Mutating a nanobody against an ArnR1-like winged helix-turn-helix protein

Target, from Ignisphaera aggregans: MALELSKKSIPPQITVLVVIARHDNITLKQLFEIVKHQERSSILSYSAMDELSKDLNVLLLLGLVRENDGKYSLTEKGRMIVEKVLKNYNNSIR

Starting nanobody, numbered sequentially: QVQLVESGGGLVQAGGSLRLSCAASGSTFNVFIMGWYRQAPGKQRELVAAIILDSFITYADSVKGRFTLSRDNAKNTVYLQMNSLKPEDTAVYYCNVNLNRGYWGQGTQVTVSS

The predicted pose of the binder on its target:
Amino acid sequence: MALELSKKSIPPQITVLVVIARHDNITLKQLFEIVKHQERSSILSYSAMDELSKDLNVLLLLGLVRENDGKYSLTEKGRMIVEKVLKNYNNSIR
Amino acid sequence: QVQLVESGGGLVQAGGSLRLSCAASGSTFNVFIMGWYRQAPGKQRELVAAIILDSFITYADSVKGRFTLSRDNAKNTVYLQMNSLKPEDTAVYYCNVNLNRGYWGQGTQVTVSS
Repeated sequence: MALELSKKSIPPQITVLVVIARHDNITLKQLFEIVKHQERSSILSYSAMDELSKDLNVLLLLGLVRENDGKYSLTEKGRMIVEKVLKNYNNSIR
Repeated sequence: QVQLVESGGGLVQAGGSLRLSCAASGSTFNVFIMGWYRQAPGKQRELVAAIILDSFITYADSVKGRFTLSRDNAKNTVYLQMNSLKPEDTAVYYCNVNLNRGYWGQGTQVTVSS
């Protein structure tokens, strides 16, 4: 229980959703600069733009993200997922 | 880290059914997304079905109405019930957790004969 609260690791793909929620209509390049710098530990980070692009494609297929003219935004489902993730983290942090 | 074990694949005739399972084991962690992907020879790996936060289930259009994804949260296990199987469903099926590139199972072969 305490380990889960203090050691909880958000998967990088979920971090991508959270960043898109805060930076609507973000380009792949802009997004990479943010998610590359967020994780400097041995815990997952994006080392190459290609890796991020592959994960974005899966998020598009899941219907969580939409792309328009090279810019990414959350769908309604994506926003709901981010809200649930952030709610779960708030419930875990005391 | 996390190990994924897929099972339930095999050879089946068109119109038949198979049930795949994927059990996640290893370190305790939050599972936000768990799902199935497949890869046929010469093709790219594609999403089949995924469950997100125990609430949102999504399916590829090609399997909607035929495949059903379910999850046993107590066991960190997902099941893919595949009904009305077609030869085009032939592929290696992979389980993935949290969309992590390093958390794939070894895959289970599904072969649907005509």

The site was mostly helical. Binder CDR2 lay against target Leu64, Ile81 and Lys84, framework residues against target Val58, Leu61 and Leu62, and CDR3 against target Gln13, Tyr46 and Glu51. CDR1 touched target Pro11 and Ile14. All structures and binding outcomes here were computed, not measured. Each design was compared with its parent, the best design up to that point.

1. For I52P in CDR2, predicted affinity stayed level with the parent. Proline kept isoleucine's contact with target Ile81 but lost target Leu64. The binder shifted and its Phe56 reached that leucine, perhaps compensating.

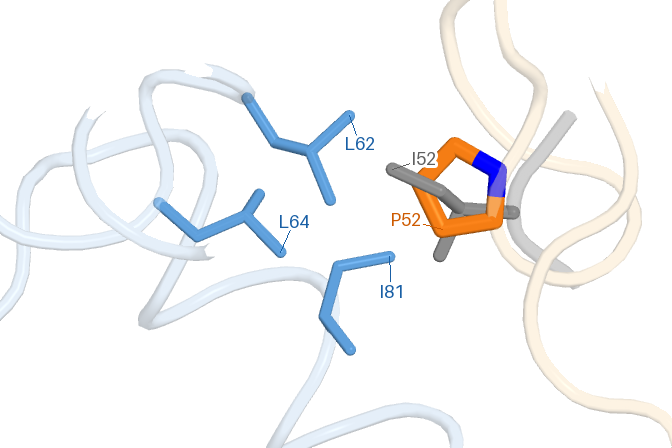
I52P beside target Leu62, Leu64 and Ile81, with the old side chain gray, the new one orange and target residues blue. Dashes in these pictures mark polar contacts in a single prediction; the description keeps to bonds found in a majority of the models.

2. With I33L in CDR1 and L53I in CDR2, the binder was predicted to perform like the parent. As the pose moved, residue 33 traded target Ile14 for Leu62. Residue 53, previously against target Lys84 and Val85, only grazed Ile81 and Lys84.

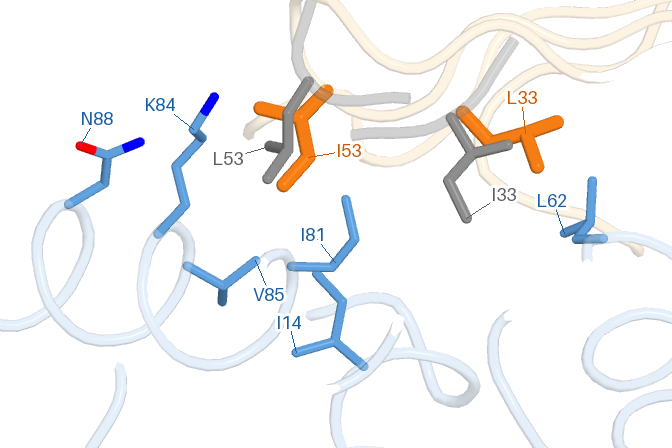
L53I and I33L with target Ile14, Leu62, Ile81, Lys84 and Val85.

3. When F32P in CDR1 and N100L in CDR3 were introduced, the modelled complex was about as tight as before. Proline gave up the ring's contacts with target Pro11 and Ile14. Leucine settled against target Val58, whereas asparagine had only brushed Gln13, so a gain may have offset a loss.

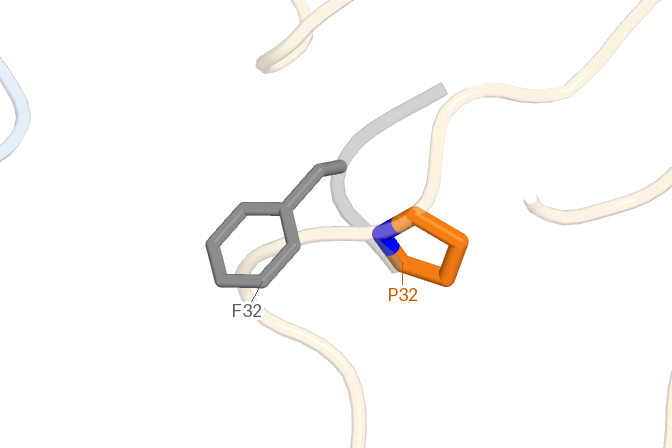
F32P, with the old binder overlaid on the new pose and no target residue near enough to draw.

4. The design carrying N30R in CDR1 and T58K in CDR2 kept roughly the parent's predicted strength. Asparagine had grazed target Lys8, and arginine found no lasting partner. Lysine lay against target Leu62, which threonine had scarcely reached. The starting design remained the parent.

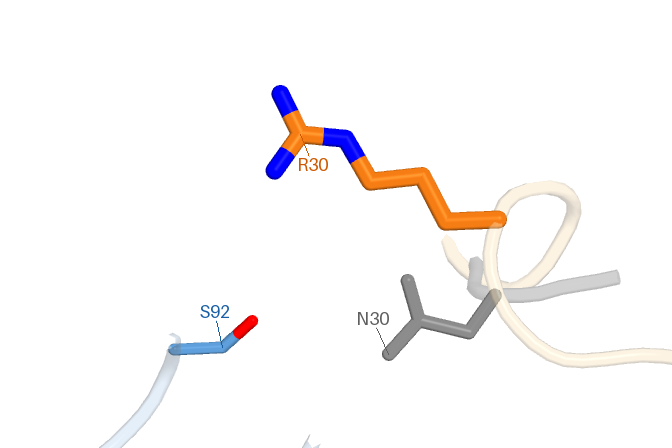
N30R near target Ser92, with the old binder overlaid on the new pose.

5. For I57T in CDR2 with R101N in CDR3, predicted affinity rose sharply, and both were carried forward. Neither residue at 57 held a contact. Residue 101 lost its salt bridge to target Glu51 but stayed against Tyr46, and its backbone now hydrogen-bonded to target Gln13 and Asp55. In the shifted pose, binder Phe32 added target Gln13, Leu17 and Ile81. The shorter asparagine may have let CDR3 sit closer, though neither mutation was tested alone.

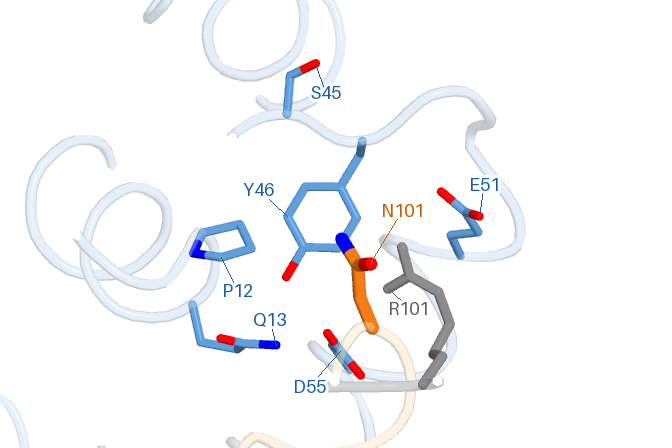
R101N among target Gln13, Tyr46, Glu51 and Asp55.

6. With N30G, the binder outperformed the parent in the prediction and replaced it. Asparagine had by now lain against target Leu5 and Pro11 and hydrogen-bonded to the Ser9 backbone, whereas glycine just brushed Pro11. Removing the side chain perhaps freed the binder to resettle. Its Leu47 reached target Val58, its Phe56 reached target Leu64, and its Thr58 hydrogen-bonded to the target Leu61 backbone, although its Phe32 lost the recently added contacts.

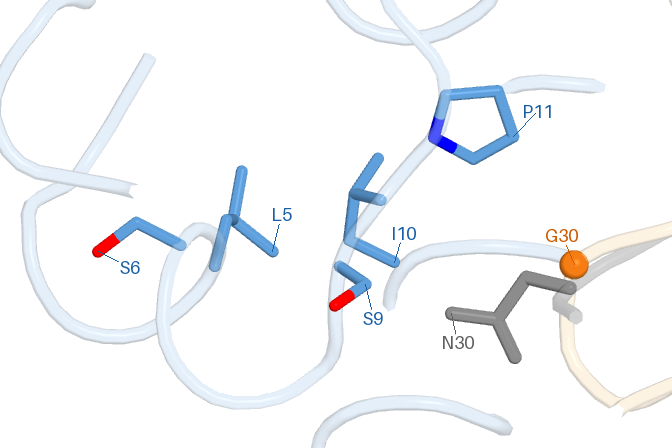
N30G beside target Leu5, Ser9 and Pro11.

7. When F56I in CDR2 and N101L were introduced, the modelled complex was essentially no different in strength. Isoleucine kept target Lys77 and Ile81 but lost Leu64. Leucine added target Pro12, Leu44 and Ser45 and preserved both backbone hydrogen bonds, which need no polar side chain. Binder Thr58 lost its hydrogen bond.

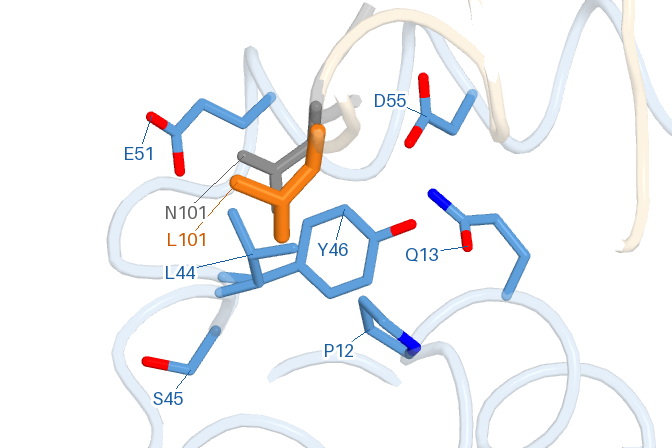
N101L among target Pro12, Gln13, Leu44, Ser45, Tyr46 and Asp55.

8. The interaction made by L53I alone lost predicted strength against the parent. Leucine had rested on target Lys84, which isoleucine hardly reached, and the Leu47 and Thr58 contacts gained in design 6 with target Val58 and the Leu61 backbone disappeared. Branching next to the backbone may suit this pose poorly, although the mutation was tolerated alongside I33L in an earlier parent.

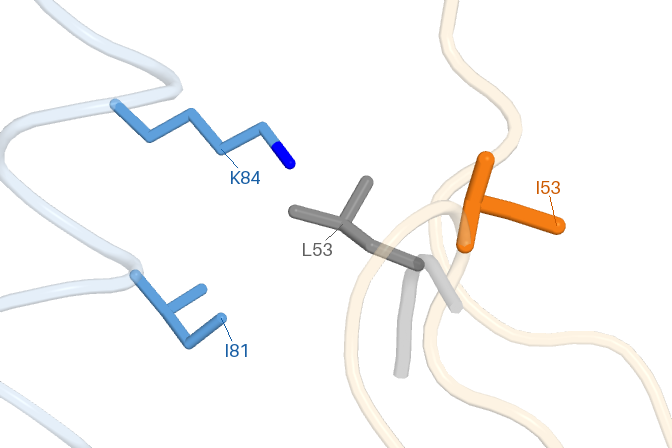
L53I beside target Ile81 and Lys84.

9. For V31R in CDR1 with D54F in CDR2, predicted affinity fell steeply. Neither original residue had a steady contact, nor did arginine. Phenylalanine reached target Lys84 and Asn88, but binder Leu47 left target Val58 and binder Thr58 left target Leu61.

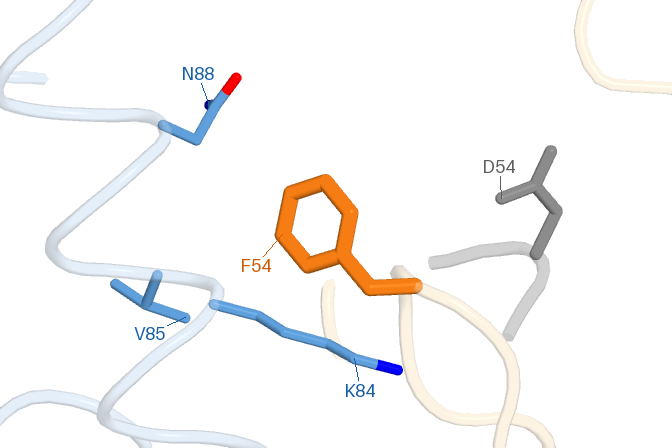
D54F near target Lys84, Val85 and Asn88, with the old binder overlaid on the new pose.

10. With F29Y in CDR1 and D54F, the binder was predicted to underperform the parent. Tyrosine lay against target Tyr89, which the original ring had only grazed, and binder Phe54 met target Asn88. Again binder Leu47 lost target Val58 and binder Thr58 lost target Leu61.

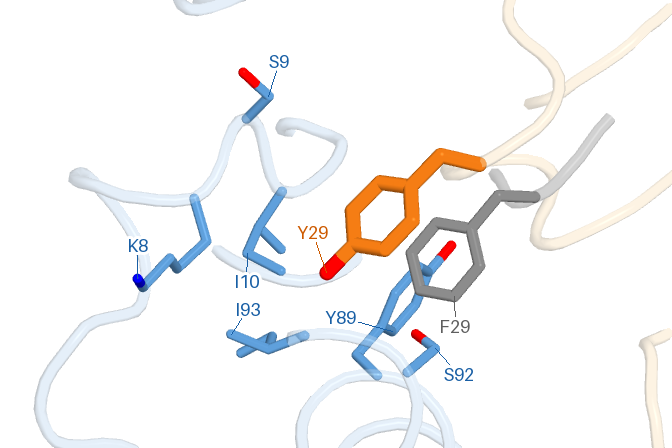
F29Y near target Ile10, Tyr89 and Ser92.

11. When V31R and N101L were introduced, the modelled complex was weaker. Arginine again found no partner. Leucine spread over target Pro12, Leu44, Ser45 and Tyr46, keeping the backbone bond to target Asp55 but not Gln13. Since N101L was tolerated in design 7, suspicion fell on the arginine, though no contact of its own explained the loss.

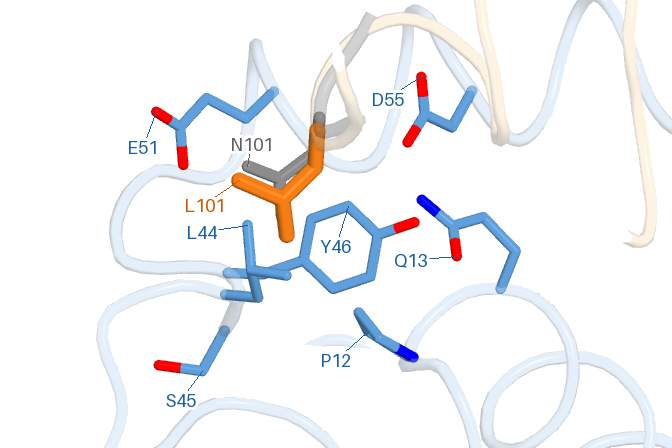
N101L with target Pro12, Gln13, Leu44, Tyr46 and Asp55.

12. The design combining V31R and L53I lost much of the parent's predicted strength. Isoleucine touched target Ile81 as well as Lys84, but binder Phe56 lost that Ile81 contact, and binder Leu47 and Thr58 loosened as in design 8. The drop exceeded that for L53I alone, suggesting a cost from the arginine, which still held no contact.

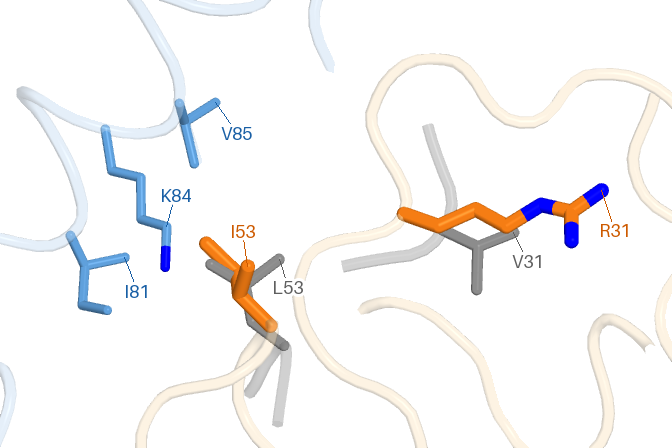
L53I and V31R, with target Ile81, Lys84 and Val85.

13. For D54F alone, predicted affinity fell. The ring met target Lys84, where aspartate had made no steady contact, but binder Leu47 and Thr58 again left target Val58 and Leu61. These losses accompanied every D54F design, suggesting that bulk here disturbed the seating of the neighboring surface.

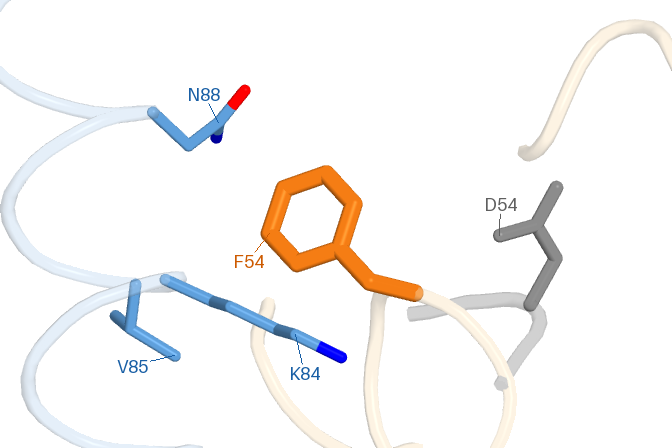
D54F near target Lys84, Val85 and Asn88.

14. With N100H and N101L, the binder was predicted to perform like the parent. Histidine kept target Lys54 and added Glu51, losing asparagine's side-chain hydrogen bond to target Asp55 but retaining the backbone one. Leucine touched target Pro12 and Tyr46 without the backbone bonds of binder Asn101. New packing may have balanced the lost bonds.

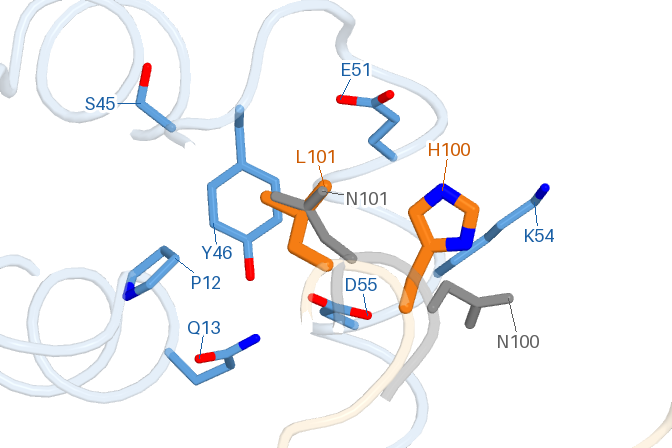
N101L and N100H among target Pro12, Tyr46, Glu51, Lys54 and Asp55.

15. When I52V and N98K in CDR3 were introduced, the complex was predicted to be far weaker, and it could not be placed reliably. In the parent, binder Ile52 had touched target Leu64 and Ile81, while binder Asn98 lay against target Pro11, with a backbone hydrogen bond to Gln13. Without a trustworthy model, the new contacts were unknown.

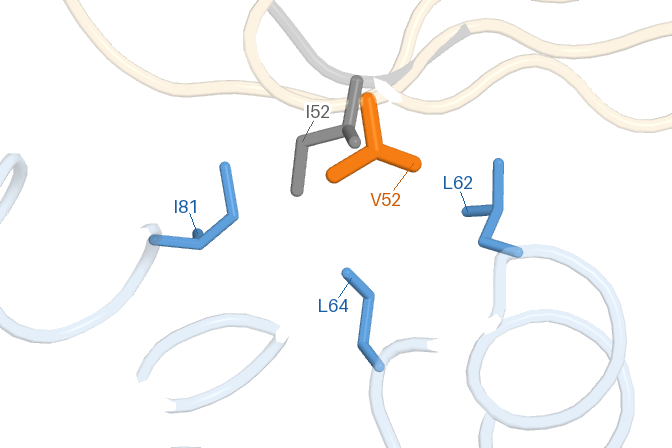
I52V near target Leu62, Leu64 and Ile81, with the variant overlaid on the earlier design's pose.

16. The interaction made by F29Y with I52V gained predicted strength over the parent, and both were kept. Tyrosine only skimmed target Tyr89. Valine retained target Leu64 and Ile81 and added Leu62, while binder Phe32 regained target Gln13, Leu17 and Ile81. The smaller valine may have fitted this hydrophobic patch more snugly, though its effect was not isolated. Its presence here pointed to the long, charged lysine as the likelier trouble in design 15.

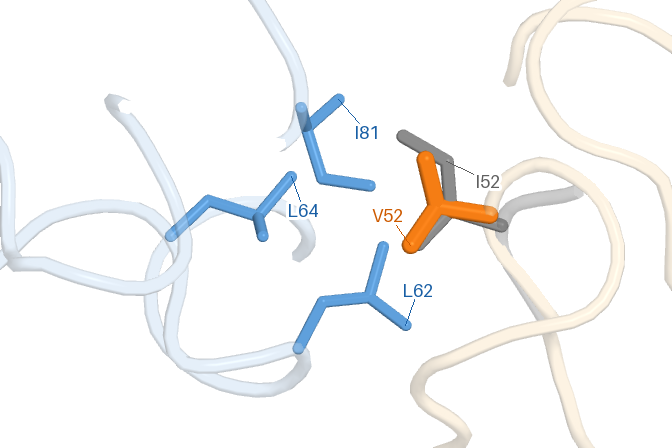
I52V against target Leu62, Leu64 and Ile81.

Design 16 was the best overall, carrying F29Y, N30G, I52V, I57T and R101N. It had a confidently modelled interface and was predicted to bind far better than the start.

Final sequence: QVQLVESGGGLVQAGGSLRLSCAASGSTYGVFIMGWYRQAPGKQRELVAAIVLDSFTTYADSVKGRFTLSRDNAKNTVYLQMNSLKPEDTAVYYCNVNLNNGYWGQGTQVTVSS

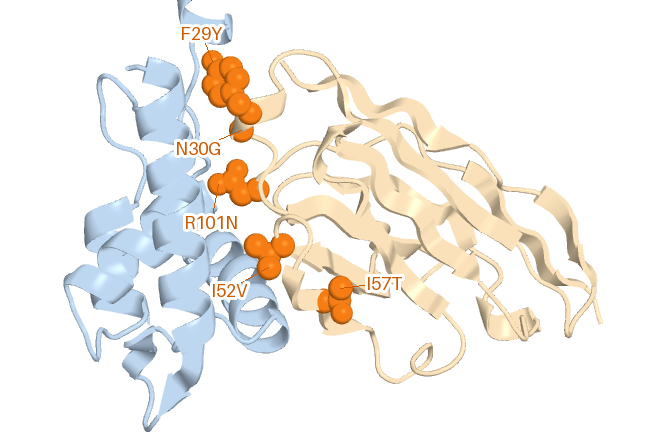
The final complex, target pale blue and binder pale orange, with side chains that differ from the start as orange spheres.

The predictions favored hydrophobic cover for the target's helices. Binder Phe32 spanned target Ile14, Leu17, Ile81 and Val85, while binder Val52, Leu53 and Phe56 together covered target Leu62, Leu64, Ile81, Lys84 and Val85. Binder Leu47 and Leu99 met target Val58, and binder Thr58 offered its hydroxyl to the target Leu61 backbone. Positions 32 and 56 tolerated replacement in paired mutations, so their rings were not shown to be essential.

In CDR3, the favored arrangement had the backbone of residues 98, 100 and 101 hydrogen-bonding to target Gln13 and Asp55, with asparagine or leucine at 101 against target Tyr46. The salt bridge to target Glu51 was dispensable. Glycine was preferred to asparagine at binder position 30.

The models argued against phenylalanine at binder position 54 and, in the later pose, isoleucine at 53. Arginine at 31 and lysine at 98 also looked unfavorable, though neither was tested alone. Added contacts at the edge did not help when binder Leu47 and Thr58 lost their hold on the target.